Side-chain replacements in a minibinder against 3-methyl-2-oxobutanoate hydroxymethyltransferase

The chosen site on bacterial 3-methyl-2-oxobutanoate hydroxymethyltransferase mixes hydrophobic side chains with polar and charged ones, spread over helices and loops. A binder must cover the former without stripping the latter of water and leaving them unpaired. The structures and binding outcomes described here are all computed, with no affinity measurement behind them.

The target sequence is: MKIHDFKIKKQEQKKISMLTCYDYPSACIVAESNIDCVLVGDSVAMAVHGHPTTIMATIEMMELHTQAVARGLGKQFLITDLPFLGHKSSQGHTVENVKRLLQAGAQAVKIEGADKDTCQTISHLVNAGIPVMGHIGLTPQSIHQLGGYKVQGKNSEQAETLLQQAATLEQAGCFAVVIECVPQELAKTITDSLVIPTIGIGAGPGTDGQVLVWHDMLGLQTSFNPKFVKKYFRAKDHFIEALNSYVQQVQQMHFPANEHSF

The starting binder, an 84-residue minibinder, is: SIKEQYKAKVKELIEYLEDMKKNPEYKEFFEDPETKKLVREIKKFEKEMNGDISDDEAEAIMEKVIKVFEKFYDRFQEWKRAQR

Computed backbone of the complex, before any changes:
Amino acid sequence: MKIHDFKIKKQEQKKISMLTCYDYPSACIVAESNIDCVLVGDSVAMAVHGHPTTIMATIEMMELHTQAVARGLGKQFLITDLPFLGHKSSQGHTVENVKRLLQAGAQAVKIEGADKDTCQTISHLVNAGIPVMGHIGLTPQSIHQLGGYKVQGKNSEQAETLLQQAATLEQAGCFAVVIECVPQELAKTITDSLVIPTIGIGAGPGTDGQVLVWHDMLGLQTSFNPKFVKKYFRAKDHFIEALNSYVQQVQQMHFPANEHSF
Amino acid sequence: SIKEQYKAKVKELIEYLEDMKKNPEYKEFFEDPETKKLVREIKKFEKEMNGDISDDEAEAIMEKVIKVFEKFYDRFQEWKRAQR
Repeated sequence: MKIHDFKIKKQEQKKISMLTCYDYPSACIVAESNIDCVLVGDSVAMAVHGHPTTIMATIEMMELHTQAVARGLGKQFLITDLPFLGHKSSQGHTVENVKRLLQAGAQAVKIEGADKDTCQTISHLVNAGIPVMGHIGLTPQSIHQLGGYKVQGKNSEQAETLLQQAATLEQAGCFAVVIECVPQELAKTITDSLVIPTIGIGAGPGTDGQVLVWHDMLGLQTSFNPKFVKKYFRAKDHFIEALNSYVQQVQQMHFPANEHSF
Repeated sequence: SIKEQYKAKVKELIEYLEDMKKNPEYKEFFEDPETKKLVREIKKFEKEMNGDISDDEAEAIMEKVIKVFEKFYDRFQEWKRAQR
């Protein structure tokens, strides 16, 4: 998967598959799969490091995980989030942070928001030859305190805002835009209004692709089950069963057997 | 603006705290004087963030909020372990 394939896949009506990835073993597994692209998401702060919000993600954390993923990936396109704290009041410092992510192995950065200052930064990066994925329709990073996901764009004013934001991100030079927690009819309308592809999460089937979190879709975490996540595997249950079998075999002296011994 | 992004994120952190406070299992934790002190510090920073300040001042306040919130959450995790 290369940067130009994003637009080509939309033109050919071929959906883009995107999945988060945070470490070397997971990247090696993805490399053997048909996944198109991976995201080293700021969600790593919660999913791997156990922080209560993604706001806690640092540029050093994103750099570390990007390096690990880059070592294991195959043909997949690698995108890394610029974390919230990676946005500095100085544009020059923000660009330095983006440069660190590229040097770590990211082929593009994802930047959240579509306000004037964010779009100016995106345009600057794109003009410097740095591919940028936009992101709109966000939910709060700590979903639990809001009683679940807050869906954006339910009224005509919110819908108009999201349509304008998507157009602005395309004009700023984004090669794709993530749409998160937006009603499916609005997400389809946004998708049809753009030349660049949209990648949905909680936005229905009408986007040009989908993104999920590794730990959610494989069942590694089970404490939060949003409506828009399908569990393709029950990894937590299988891991617990395997661990208990090992414990039982150690206790019964069935492991190690002669074949595992010197 | 970056200041408006910071204001929104501080508001999100306060909403997280207030939502936690609604859980009756956490009542004792939120009654602890040190917990109350940390919550007051975060709310004081929100008031400062909403004032007439520069982008650099807003960035410095945001960094302080993150440090205090991390201390608050580390204390919560320690308290939860002690309940076992």

The binder presents its first and fourth helices to the target. On the first, Tyr6, Lys9 and Leu13 together cover target Ile55 and Phe84. On the fourth, Met62, Ile66, Phe69, Glu70 and Tyr73 lie across target Phe84, Leu85, Met56 and Pro52. Each mutant is made from, and compared with, the best design so far, called the working design.

With Y16W, E63Y and E70D included, the binder is predicted to fall far short of the working design. No reliable pose emerges, so only the old contacts offer clues. Binder Tyr16 rests against target Pro52, Ser142 and Gln145, Glu63 forms a salt bridge with target Lys88, and Glu70 leans on target Met56. Added bulk, a lost charge pair and a shortened side chain could each contribute.

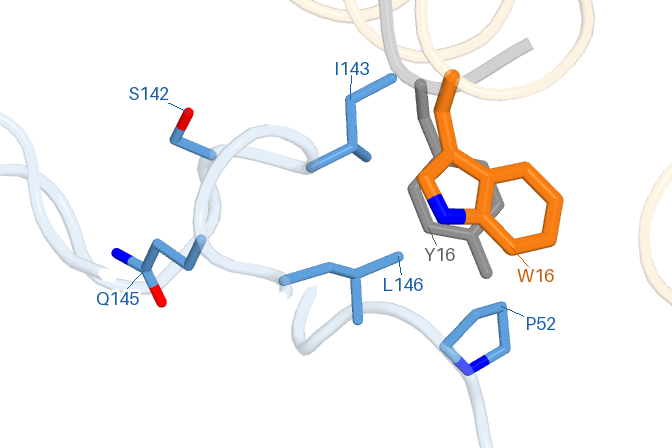
Y16W is shown near target Pro52, Ser142 and Gln145, with the old side chain gray, the new one orange and target residues blue, as in all close-ups. These views use one predicted model apiece and draw its polar contacts as dashes; the discussion ignores those that don't recur across predictions.

The computed effect of K9Q, E12Y and F69L on binding is strongly unfavorable. Binder Lys9 packs against target Ile55 and Phe84, Phe69 covers target Pro52, and Glu12 only grazes target Ile55 and Pro140. Glutamine and leucine offer less hydrocarbon surface than the residues they replace, which may matter, but the mutant cannot be placed with confidence.

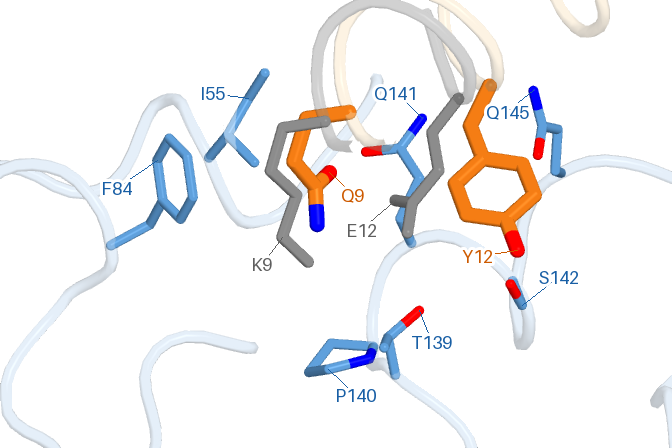
E12Y and K9Q are shown with target Ile55, Phe84 and Pro140.

In the E12R and E15D mutant, the predicted interaction with the target suffers severely, and no dependable pose remains. Binder Glu12 has only marginal contact and Glu15 has no steady partner, so lost contacts explain little. Reversing the charge at position 12 is the more drastic chemical change, although this pair alone cannot separate the two effects.

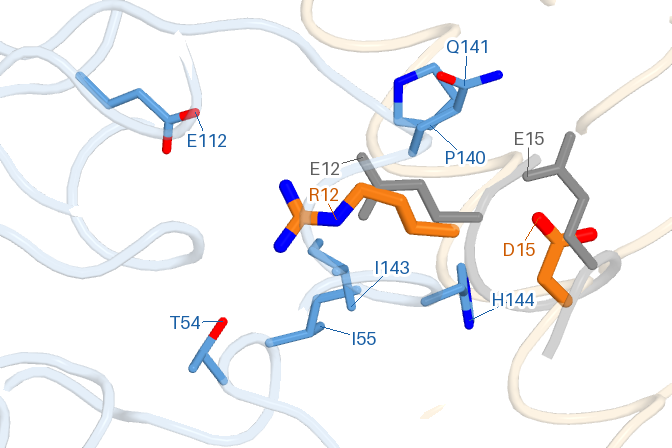
E12R and E15D are shown with target Ile55, Pro140 and Gln141.

Modeling suggests that, upon Q5N and E70N, the binder retains about the same affinity. Binder Gln5 hydrogen-bonds to target Asp115 and Thr118, whereas the shorter Asn5 merely brushes target Phe84 and Asp115. Asn70 likewise nearly loses touch with target Met56. Neither original contact seems essential, but with no gain the working design stays.

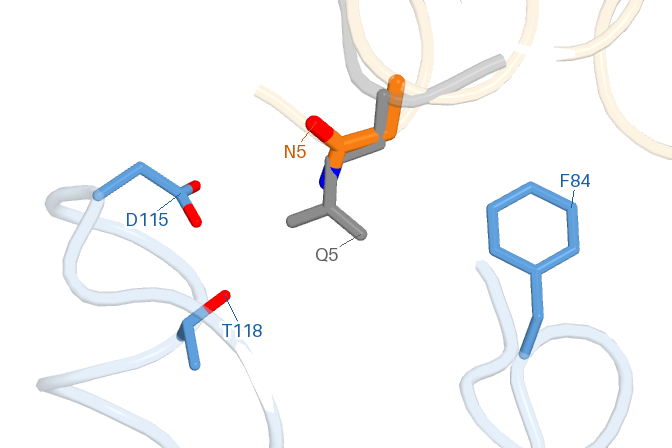
Q5N is shown with target Phe84, Asp115 and Thr118.

As a result of Q5L, D55Y and F69N, predicted affinity drops sharply, and the binder's placement becomes uncertain. Leucine cannot make the hydrogen bonds of binder Gln5, and asparagine removes the ring that Phe69 lays on target Pro52. Binder Asp55 hardly reaches target Ser89. Since Asn5 is tolerated, lost hydrogen bonds alone are an unlikely cause; a nonpolar group beside target Asp115, or the missing ring, is more plausible.

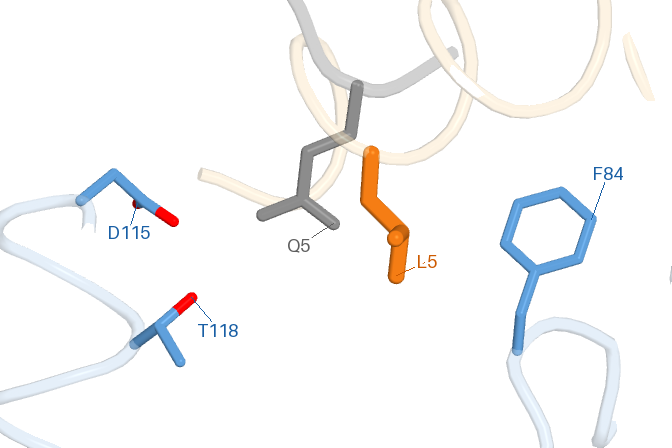
Q5L is shown beside target Asp115, Thr118 and Phe84.

The E63S, I66M and E70K mutant is expected to bind much more weakly, and it yields no trustworthy pose. Serine gives up the salt bridge from binder Glu63 to target Lys88. Methionine substitutes a flexible chain for the branched Ile66, which sits on target Met56 and Leu85, and lysine reverses the charge at position 70. Their separate costs are unknown.

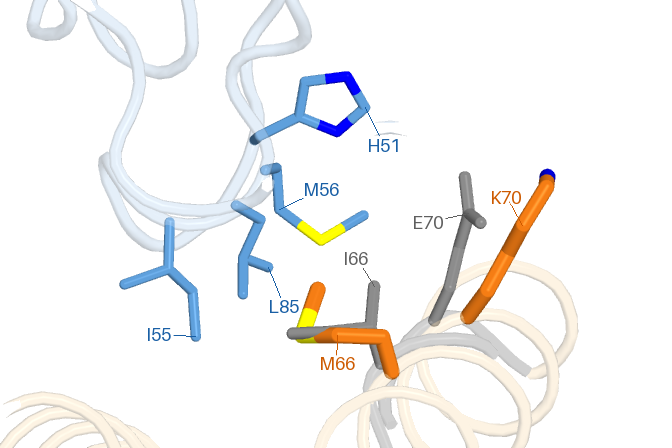
I66M and E70K are shown with target His51, Met56 and Leu85.

A binder carrying K9L, E12L and Y73W is predicted to underperform the working design by a wide margin. The leucines replace binder Lys9 and Glu12 near target Ile55, while tryptophan enlarges the ring that Tyr73 sets against target Pro52. No convincing complex is obtained, which suggests that extra hydrophobicity is not sufficient, even beside a hydrophobic patch.

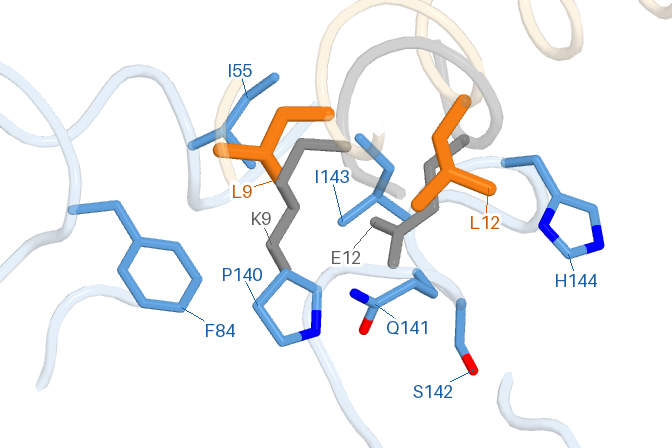
K9L and E12L are shown with target Ile55, Phe84 and Pro140.

For E12M, Y16D and Y73F, the modeled effect on binding is unfavorable. Binder Met12 now packs against target Ile55 and Pro140, and Phe73 keeps the contact with target Pro52. Asp16, however, retains only target Ser142 of the tyrosine's three partners. Elsewhere, binder Glu59 gains a salt bridge to target Lys88 while Ile66 leaves target Met56. The lost packing may outweigh the gains.

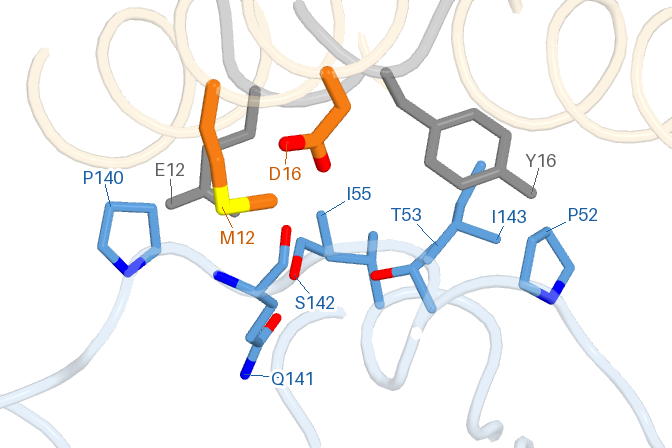
Y16D and E12M are shown with target Pro52, Ile55, Pro140 and Ser142.

With E15D and Y16I, the predicted interaction benefits. Binder Ile16 packs against target Thr53 and His144 in place of the tyrosine's partners, and Glu12 settles onto target Ile55. Asp15, like the glutamate before it, has no steady contact. A compact, branched hydrophobe may fit this edge better than a ring or a carboxylate, though Y16I is not tested alone. Both replacements enter the working design, and the presence of E15D here points to E12R as the likelier cause of that pair's earlier loss.

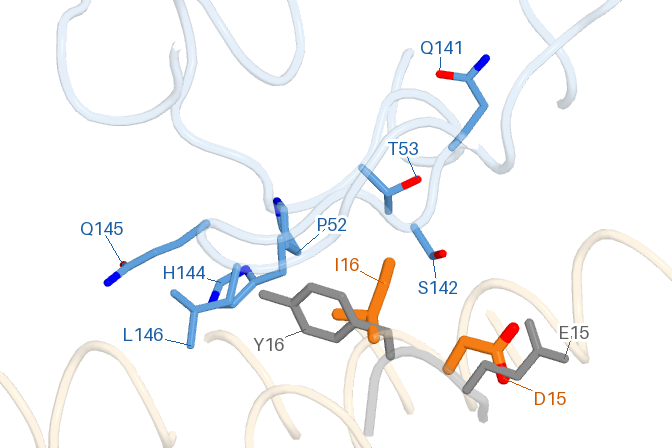
Y16I and E15D are shown with target Pro52, Thr53, Ser142 and His144.

Upon S1H and E70F, the binder loses affinity in the model. Binder His1, like the serine, only skims target Asp115 and Asp117. Phe70 adds target His51 to the existing contact with Met56, but binder Ile66 loses Met56 and Ile2 loses target His87. The new ring may displace a useful neighbor, so an added contact need not be a net gain.

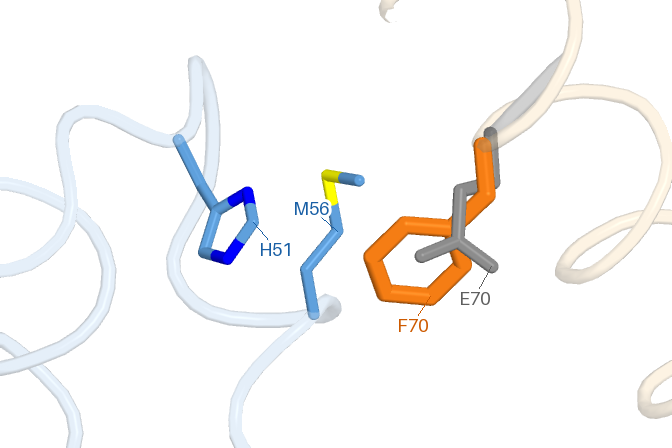
E70F is shown with target His51 and Met56.

Predicted affinity decreases as a result of I2D and Y6R. Binder Ile2 packs against target His87 and Ser89; Asp2 instead makes a backbone hydrogen bond to target Asp115 and brings its negative charge close to both Asp115 and Asp117. Arg6 keeps only a glancing contact with target Phe84, on which the tyrosine rests. Binder Asp56 and Glu59 also each lose a hydrogen bond to target Ser89. Repulsion and poorer packing probably both contribute.

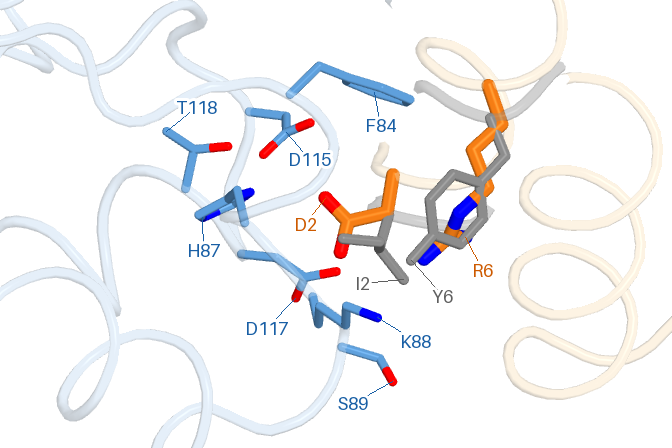
I2D and Y6R are shown with target Phe84, His87, Asp115 and Asp117.

The Q5L, E12S and M62Y mutant binds far worse by prediction, with no well-defined pose. In the working design, binder Glu12 packs against target Ile55, Gln141 and Ser142 and hydrogen-bonds to the Ser142 backbone, a reach that serine is unlikely to match. Tyrosine puts a rigid ring where binder Met62 meets target Phe84, and leucine again removes the polar group of Gln5. Any of these could be responsible.

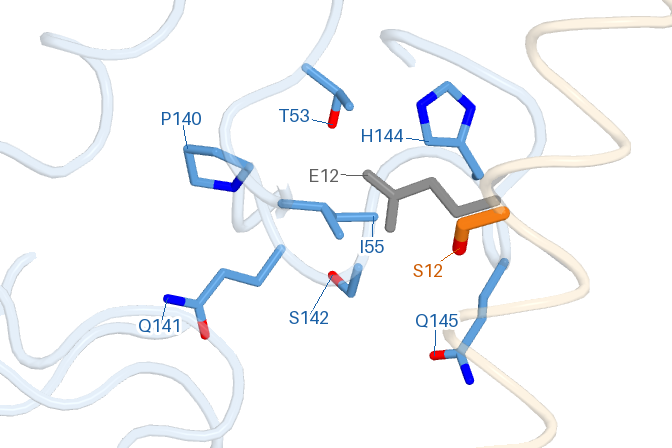
E12S is shown with target Ile55, Gln141 and Ser142.

With I2W, Y6I and M20V included, the binder is expected to outbind the working design. Binder Trp2 keeps the contacts with target His87 and Ser89 and extends to Phe84, which Ile6 still touches. The pose shifts, and binder Met62 gains target Leu85. Position 20 has no steady contact before or after. The large indole and smaller isoleucine may share the space around Phe84 more effectively, although no single replacement can be credited. All three are carried forward.

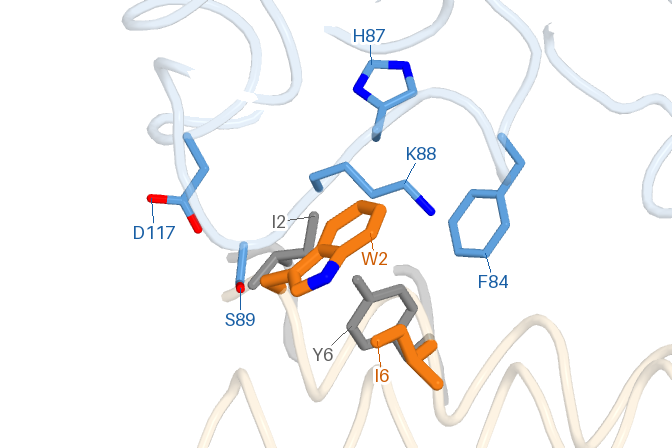
I2W and Y6I are shown with target Phe84, His87 and Ser89.

The calculated effect of I66F and F76Q is markedly unfavorable. Binder Phe66 touches target Met56 and Leu85 just as the isoleucine does, and Tyr73 gains a hydrogen bond to the backbone of target Gly50, but Ile6 loses target Phe84. The larger ring may pry the interface apart. Position 76 has no steady target contact in either form, so any cost there may arise within the binder's own fold.

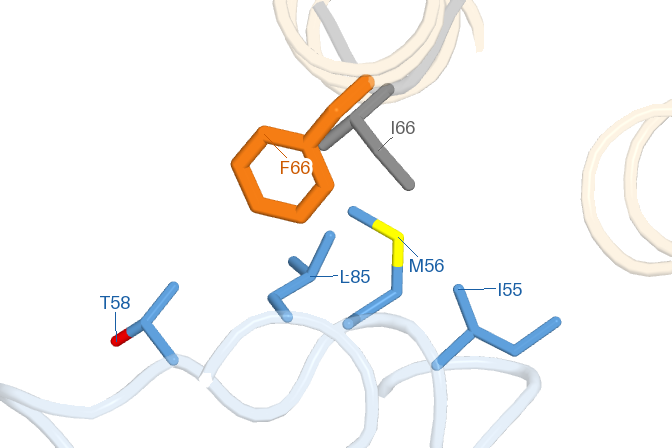
I66F is shown with target Met56 and Leu85.

In the E59G and F76M mutant, the modeled interaction suffers greatly. Binder Glu59 packs along target Lys88 and hydrogen-bonds to the backbone of Ser89; glycine does neither, and binder Met62 also loses target Leu85. Glycine tends to destabilize helices as well, which may compound the loss. Met76 stays clear of the target, but a contribution from replacing Phe76 cannot be excluded.

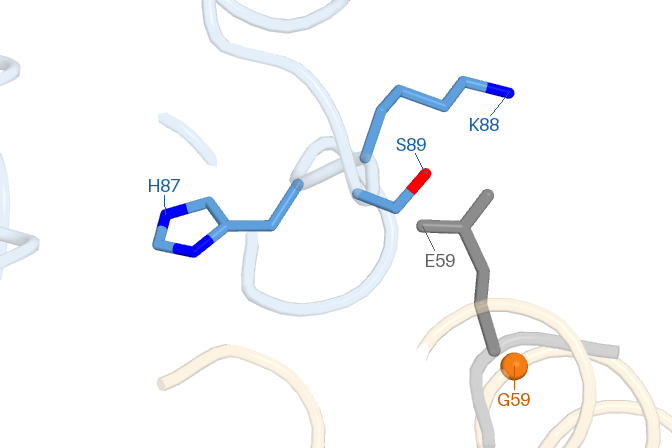
E59G is shown with target His87, Lys88 and Ser89.

Modeling indicates that, upon I6R, E12I and L13Q, the binder loses a great deal of affinity. Binder Ile6 covers target Phe84, while Glu12 and Leu13 both lie against target Ile55. Arginine and glutamine would bring charged or polar groups to this hydrophobic surface, consistent with the earlier Arg6 mutant. With no credible pose, this remains an inference.

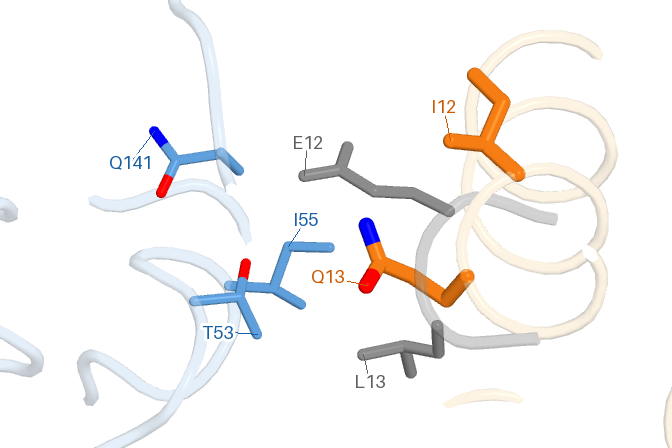
L13Q and E12I are shown with target Thr53, Ile55 and Gln141, the mutant being laid onto the earlier design's pose.

The best design overall combines I2W, Y6I, E15D, Y16I and M20V. It is predicted to bind far better than the starting binder, and its interface is modeled with confidence.

Its sequence is: SWKEQIKAKVKELIDILEDVKKNPEYKEFFEDPETKKLVREIKKFEKEMNGDISDDEAEAIMEKVIKVFEKFYDRFQEWKRAQR

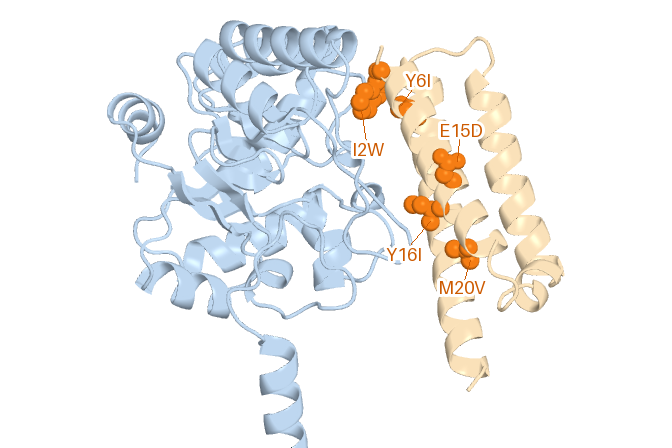
The final complex is shown with the target pale blue, the binder pale orange and the side chains that differ from the start as orange spheres.

The predictions favor well-fitted hydrophobic cover over target Phe84, Leu85, Ile55, Met56 and Pro52. On the binder's first helix, this means a large aromatic at position 2 paired with isoleucine at 6, the long chains of Lys9 and Glu12 together with Leu13 against target Ile55, and a compact hydrophobe at 16 against target Thr53. On the fourth helix, it means aliphatic side chains at 62 and 66 and aromatic rings at 69 and 73. At the polar rim, the predictions favor keeping binder Asp56 and Glu59 beside target Ser89 and an amide at position 5 near target Asp115.

They disfavor negative charge at binder position 2, near target Asp115 and Asp117, as well as arginine at 6, glycine at 59 and aromatic bulk at 66 or 70. Every mutant that replaces binder Glu12 or Phe76 is also predicted to bind worse. Because the replacements are always made in groups, these preferences hold more firmly for the combinations than for any one residue.